# Design review: a minibinder for a bacterial nucleoside diphosphate kinase regulator

## The starting design and how it sits

The starting design is a helical minibinder of 75 residues: MDELLLYHVNTVDNALYFDDAEEYAKELSKEDPEIAVRVLEEVLPKISNKKEREKLEKVYEEAKRRYEERRRRNQ

Its target is a bacterial nucleoside diphosphate kinase regulator: MFADHVPTLTDFDFRRLDALFDRIRRQVAPPPTLSVLERDLGRAVVVPPDQVPSTVVTMNSRAVVLDLDNQERRELTLVFPSSADIEAGRVSVLAPLGSALIGSREGSDISWRTPRGERRMRVERVVYQPEAAGRFDL

Predicted structure:
């Protein structure tokens, strides 16, 4: 379970994510990991795109994350599922890392479970946020 | 590709990034061998690391065997 993940979302991102989960539910009951993300989205603070703080990881934001186990830093872009390419650093919002990252803020720690245990990272910096760059269509 | 399949493909990709992919794929193969086969068919061609690819190829062959065995029991 993501520890106290109450994401901040733009209403544009919220609507697209809500539609995505609606399509998944029509096919099958969501796996437990997706159920947690869906619940967290139901708890989200939703704001207009021009009012989202620049420190929030929104869809298509690029962030530097610090792996708290080995101190490696990685630059990742949070994307919708069809745009995912982990070798290019594009992480799907449906994947465990992406689910933990959406709506989090600079300075926060995120975590998720894997078969080998809990992984933990810190969101160090949002280096690109579409909304802060005036892109409200991403 | 349907959203459930894409979810599993995205999750295996994430697991590759953290060296968890073999464990995740094995669990999926036991739970739903048909989904596991489809997911691995999408992911395997994209894996550049030979050692990781070989590990997942073994899981793929086991998933195919489980899928075939499940089909025979259900016929």

Everything here is computational: structures and outcomes alike come from a model's predictions, not from an assay.

Binder helix 1 supplies most of the interface. At one end, its E3 forms a salt bridge with target R23, while its Y7 rests against target P31, L34 and L94. Midway along, binder N10 hydrogen-bonds to target S92, and binder N14 to the backbone of target L97. At the far end, binder Y17 lies against target R74, L76 and I86, and binder F18 sits among target L97, W112, R119 and M121.

Binder helix 2 meets a target loop. Its D20 and E23 both pair with target R116, and its E23 and E27 lie against target P115.

## Helix 1 and the turn into helix 2

The Y17M mutant is predicted to strengthen binding relative to the starting design. Methionine keeps the tyrosine's contacts with target R74 and I86, and its backbone gains a hydrogen bond to R74, while contact with target L76 comes and goes between models. A flexible, nonpolar chain may fit this patch more easily than a rigid ring. Binder E3 loses its packing against target R23 and its hydrogen bond to target Q27. This mutant becomes the parent sequence, the best design so far, on which new edits are made and judged.

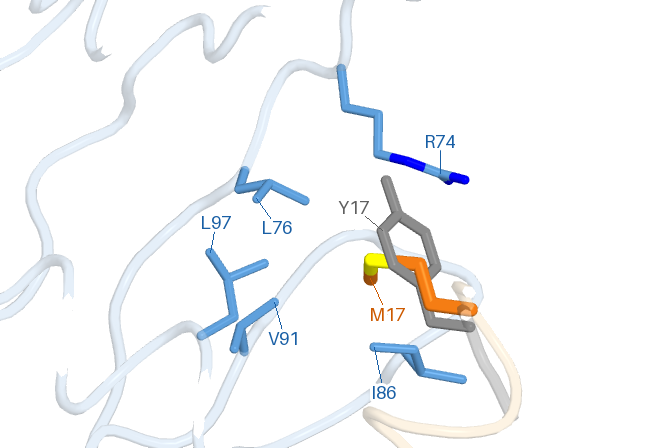
Y17M, with the old side chain in gray, the new one in orange, and target R74, L76, I86, V91 and L97 in blue. Each close-up shows one of several predicted models, with close polar atoms joined by dashes; the description keeps to bonds found in a majority of the models.

With N14E/D20E, computed binding goes up, and both edits join the parent sequence. Binder E14 hydrogen-bonds to the backbone of target G98 as well as L97. These residues begin a target helix, where exposed backbone NH groups generally welcome a negative charge. In helix 2, binder E20 trades the salt bridge with target R116 for one with R119 and adds a hydrogen bond to target T114. Elsewhere, binder E3 gains contact with target L20, and binder Y7 loses a hydrogen bond to target T33. Because the edits arrive together, neither can claim the gain alone.

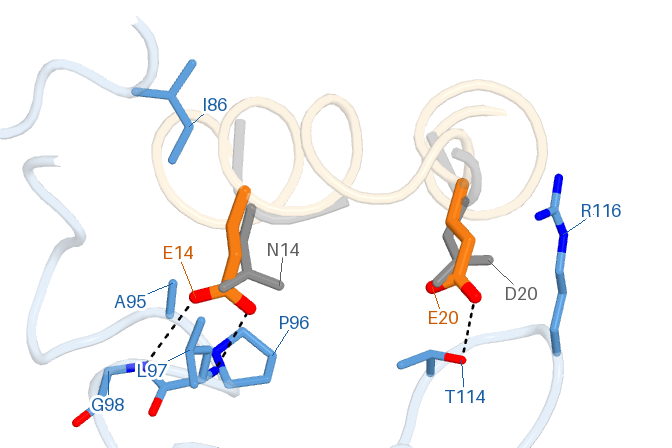
N14E/D20E with target I86, A95, P96, L97, G98, T114 and R116.

E14D is predicted to destabilize the complex severely. Aspartate keeps the charge but is one carbon shorter. It loses the backbone hydrogen bonds to target L97 and G98 and only grazes target I86, V91, A95 and L97. The acid apparently helps only when it can reach the start of that helix.

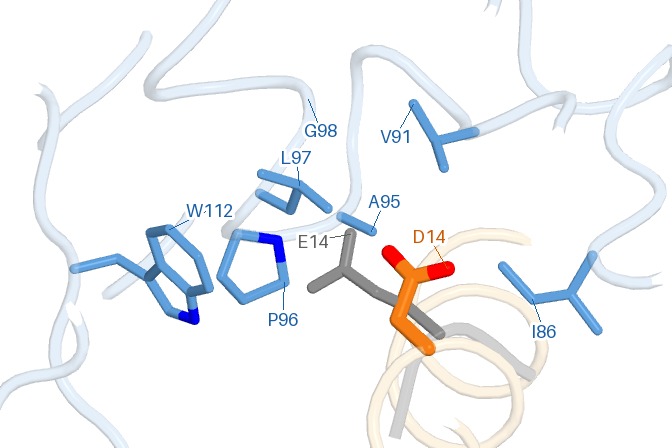
E14D with target I86, V91, A95, P96, L97, G98 and W112.

Computed binding falls steeply for E14K. The model cannot place this mutant reliably, so its contacts are unknown. Lysine cannot accept the hydrogen bonds that glutamate takes from the target backbone, and its positive charge probably suits the start of a helix poorly. The parent sequence keeps E14.

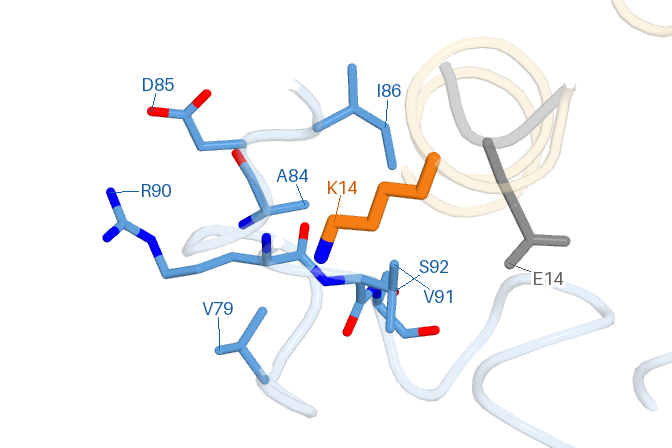
E14K laid onto the parent's pose, with target V79, A84, D85, I86, R90, V91 and S92.

In helix 2, E23R is predicted to weaken binding greatly and is not kept. The parent's glutamate lies against target P115 and forms a salt bridge with target R116. No dependable bound arrangement emerges for the mutant, but a likely cause is that arginine turns this attraction into repulsion.

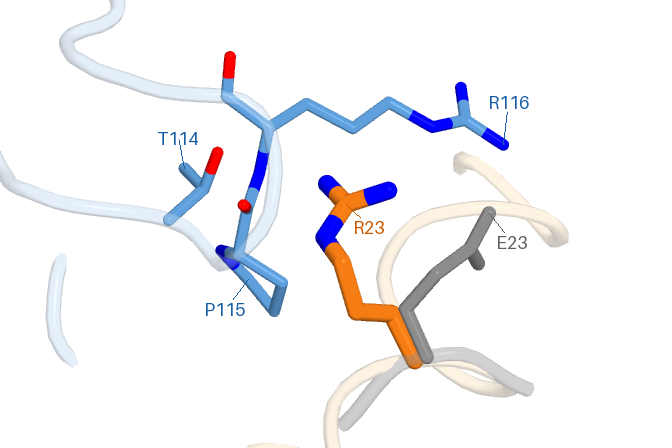
E23R overlaid on the parent's pose, with target T114, P115 and R116.

Back in helix 1, D13M leaves computed binding about where it was. Aspartate and methionine each only brush target I86, and binder M17 loses contact with target L76. The longer nonpolar chain seems to find little to cover, and the parent sequence stays as it is.

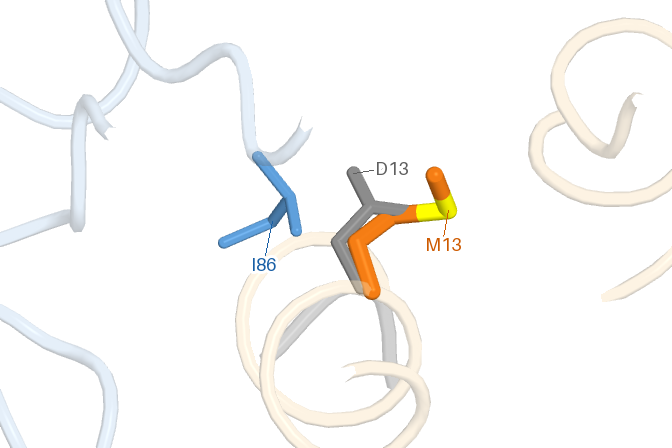
D13M beside target I86.

D13I has no appreciable effect on predicted stability either. Isoleucine does settle against target A84 and I86. Meanwhile, binder M17 exchanges target R74 and L76 for G89, and binder E3 shifts from target L20 to Q27. These gains and losses may cancel, or position 13 may simply contribute little. D13 is retained.

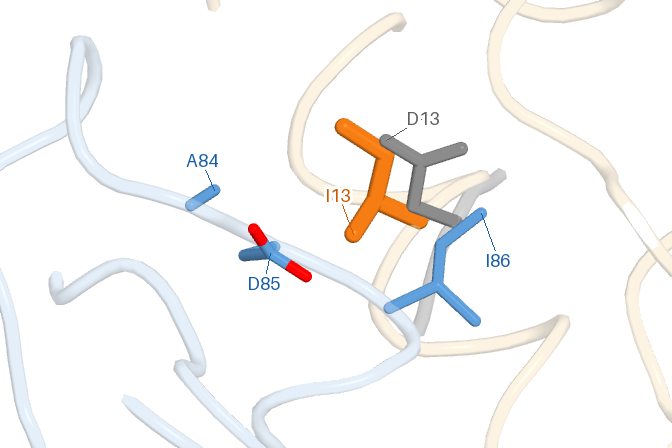
D13I with target A84, D85 and I86.

The E14F mutant sends computed binding sharply down and is set aside. The ring still lies against target A95, P96 and L97 and even reaches W112, but it cannot form glutamate's hydrogen bonds. Binder F18 also loses contact with target L97. Taken with E14D and E14K, this suggests that the site needs a hydrogen-bond acceptor in the right place, and that nonpolar bulk is no substitute.

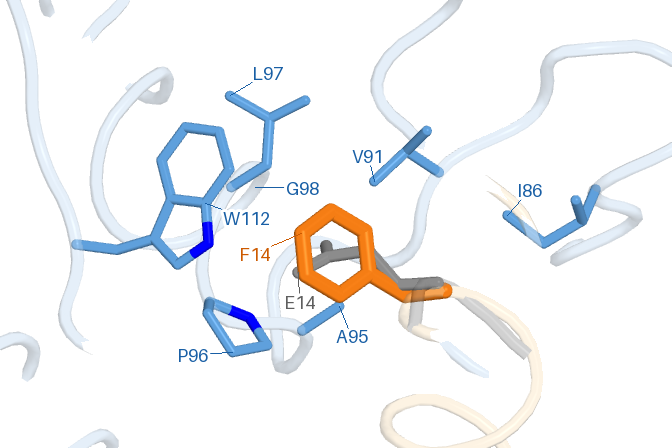
E14F with target I86, V91, A95, P96, L97, G98 and W112.

## Helices 2 and 3 and the neighboring loops

L44I is predicted to stabilize the complex and is carried into the parent sequence. Position 44 lies in binder helix 3, where neither leucine nor isoleucine makes lasting contact with the target. The one change seen at the interface is the loss of the salt bridge between binder E20 and target R119, so the contacts do not explain the gain. Altered packing within the binder is one possibility.

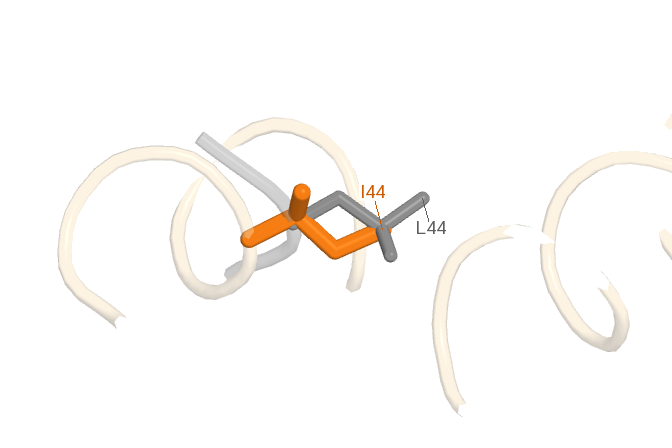
L44I, with no target residue near enough to be drawn.

For Y24W/S48K, predicted binding is essentially unchanged, and neither edit is kept. In helix 2, tryptophan gives up the tyrosine's hydrogen bond to the backbone of target R113, stays against P115 and spreads onto P96 and T114. In a binder loop, K48 replaces serine's hydrogen bonds to target E87 with a salt bridge. Binder E20 regains its pairing with target R119, while binder N10 and D13 lose hydrogen bonds to the backbone of target P81 and I86, respectively. The result looks like an even trade.

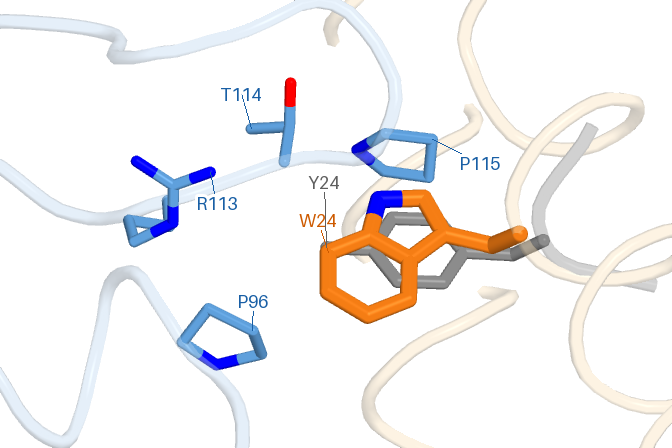
The Y24W edit of Y24W/S48K, with target P96, R113, T114 and P115.

E27D is predicted neither to strengthen nor to weaken binding. Glutamate in helix 2 rests against target P115, whereas the shorter aspartate hardly reaches it. That contact therefore seems to add little. The parent sequence keeps E27.

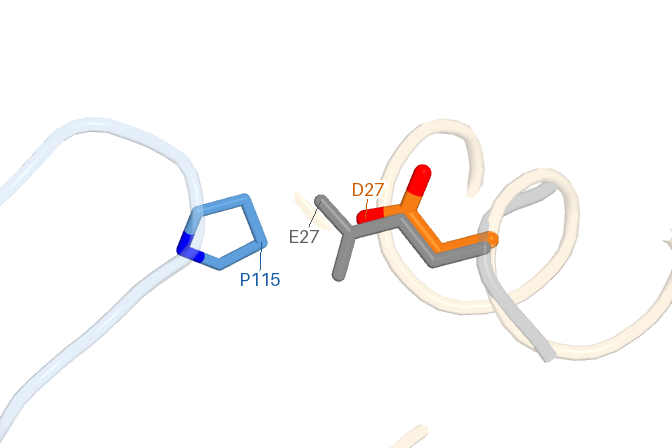
E27D beside target P115.

Computed binding holds steady with D32F. This binder loop position has no persistent contact with the target as either aspartate or phenylalanine, so the ring presumably has no partner there. Binder E3 loses contact with target L20 at no evident cost, and the edit is not adopted.

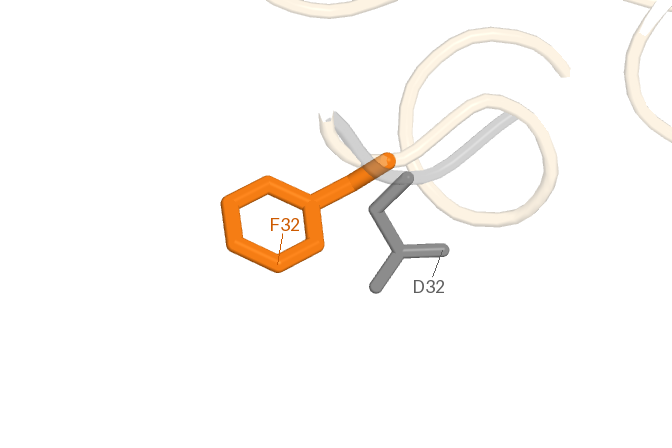
D32F, with no target residue close enough to show.

On its own, Y24W leaves the predicted stability of the complex much the same. Tryptophan again exchanges the hydrogen bond to target R113 for broader contact across target P96, T114 and P115, and binder E20 again pairs with target R119. The larger ring plausibly makes up for the missing hydroxyl. Comparison with the double mutant suggests that S48K also has little net effect. Y24 stays.

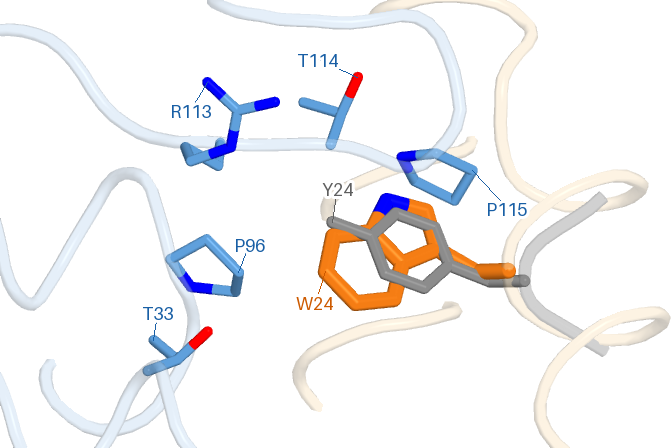
Y24W with target T33, P96, R113, T114 and P115.

## The flanks of the interface and helix 4

Y7M, near the start of helix 1, is predicted to weaken binding and is not carried forward. Methionine touches the same target residues as tyrosine: P31, L34 and L94. The losses appear farther away, where binder D13 drops its hydrogen bond to target I86, binder L16 parts from that same residue, and the backbone of binder S48 loses its bond to target E87. Binder E20 does regain its salt bridge with target R119. The rigid ring may help set the angle of the whole helix in a way that methionine cannot.

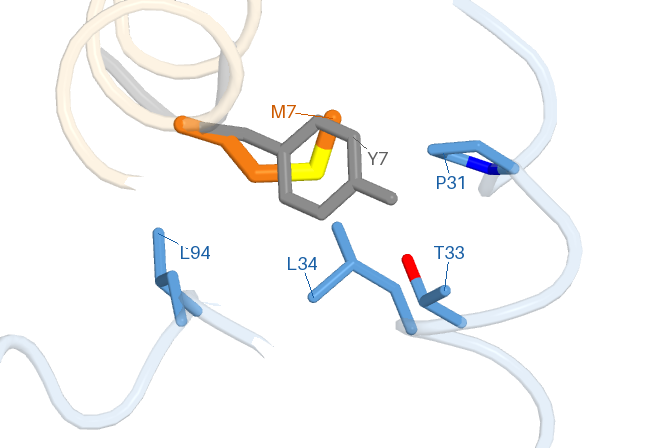
Y7M with target P31, T33, L34 and L94.

A large drop in computed binding follows E23Q, and the parent sequence keeps its glutamate. That residue lies against target P115 and R116 and forms a salt bridge with the arginine. Glutamine is nearly the same size but uncharged, and the model finds no trustworthy placement for the mutant. Since both neutralizing and reversing the charge are so costly, repulsion alone is unlikely to explain E23R. The negative charge itself appears to be needed.

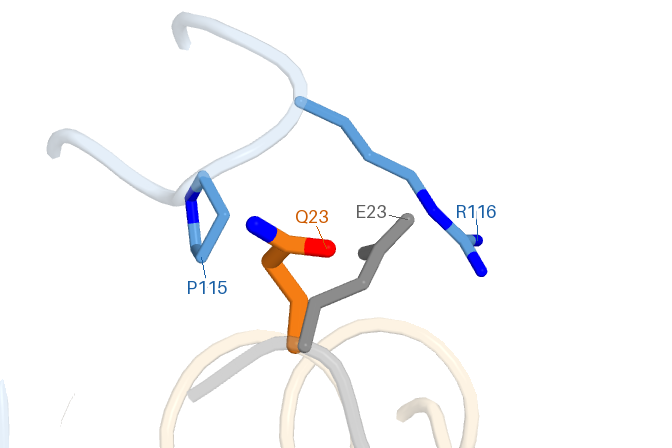
E23Q superimposed on the parent's pose, with target P115 and R116.

The Y7M/E54K mutant is predicted to destabilize the complex, and neither edit is kept. Position 54, in binder helix 4, makes no sustained target contact with either charge. Binder M7 still meets target P31, L34 and L94, and the changes around target I86, E87 and R119 repeat those of Y7M alone. The loss most likely comes from Y7M, with no sign of rescue by E54K.

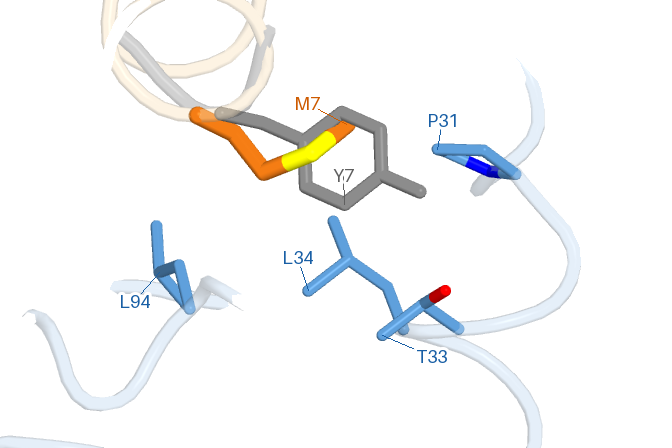
The Y7M edit of Y7M/E54K, with target P31, T33, L34 and L94.

## The whole interface

The best design carries N14E/Y17M/D20E/L44I: MDELLLYHVNTVDEALMFDEAEEYAKELSKEDPEIAVRVLEEVIPKISNKKEREKLEKVYEEAKRRYEERRRRNQ

It is predicted to bind far more strongly than the starting design, and its interface is modelled with confidence.

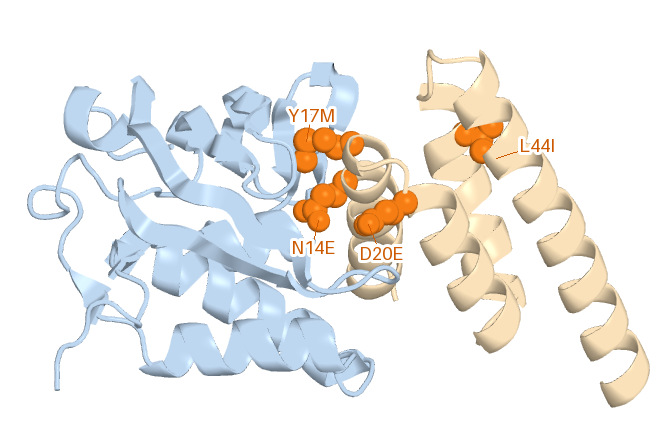
The whole final complex, with the target in pale blue, the binder in pale orange and the side chains of N14E/Y17M/D20E/L44I as orange spheres.

Above all, the predictions favor glutamate at binder positions 14 and 23. E14 reaches the backbone of target L97 and G98, and a shorter acid, a positive charge or an aromatic ring each fares far worse. E23 supplies a negative charge beside target R116, and even glutamine cannot stand in for it.

Along binder helix 1, the predictions prefer tyrosine to methionine at position 7, against target P31, L34 and L94. They prefer the reverse at position 17, against target R74, L76 and I86. They also favor isoleucine at binder position 44, away from the target. Binder E20 is supported only in combination with E14, and its salt bridge to target R119 does not track computed binding. Binder E3, N10 and F18 sit in the interface of both the starting and best designs, but no mutant tests them.

Binder positions 13, 24, 27, 32 and 48 tolerate the substitutions tried, though added nonpolar bulk at 13, 24 and 32 brings no predicted gain. The edits to avoid, on these predictions, are those that break the hydrogen bonds of binder E14, remove the negative charge of E23 or trade the ring of Y7 for a flexible chain.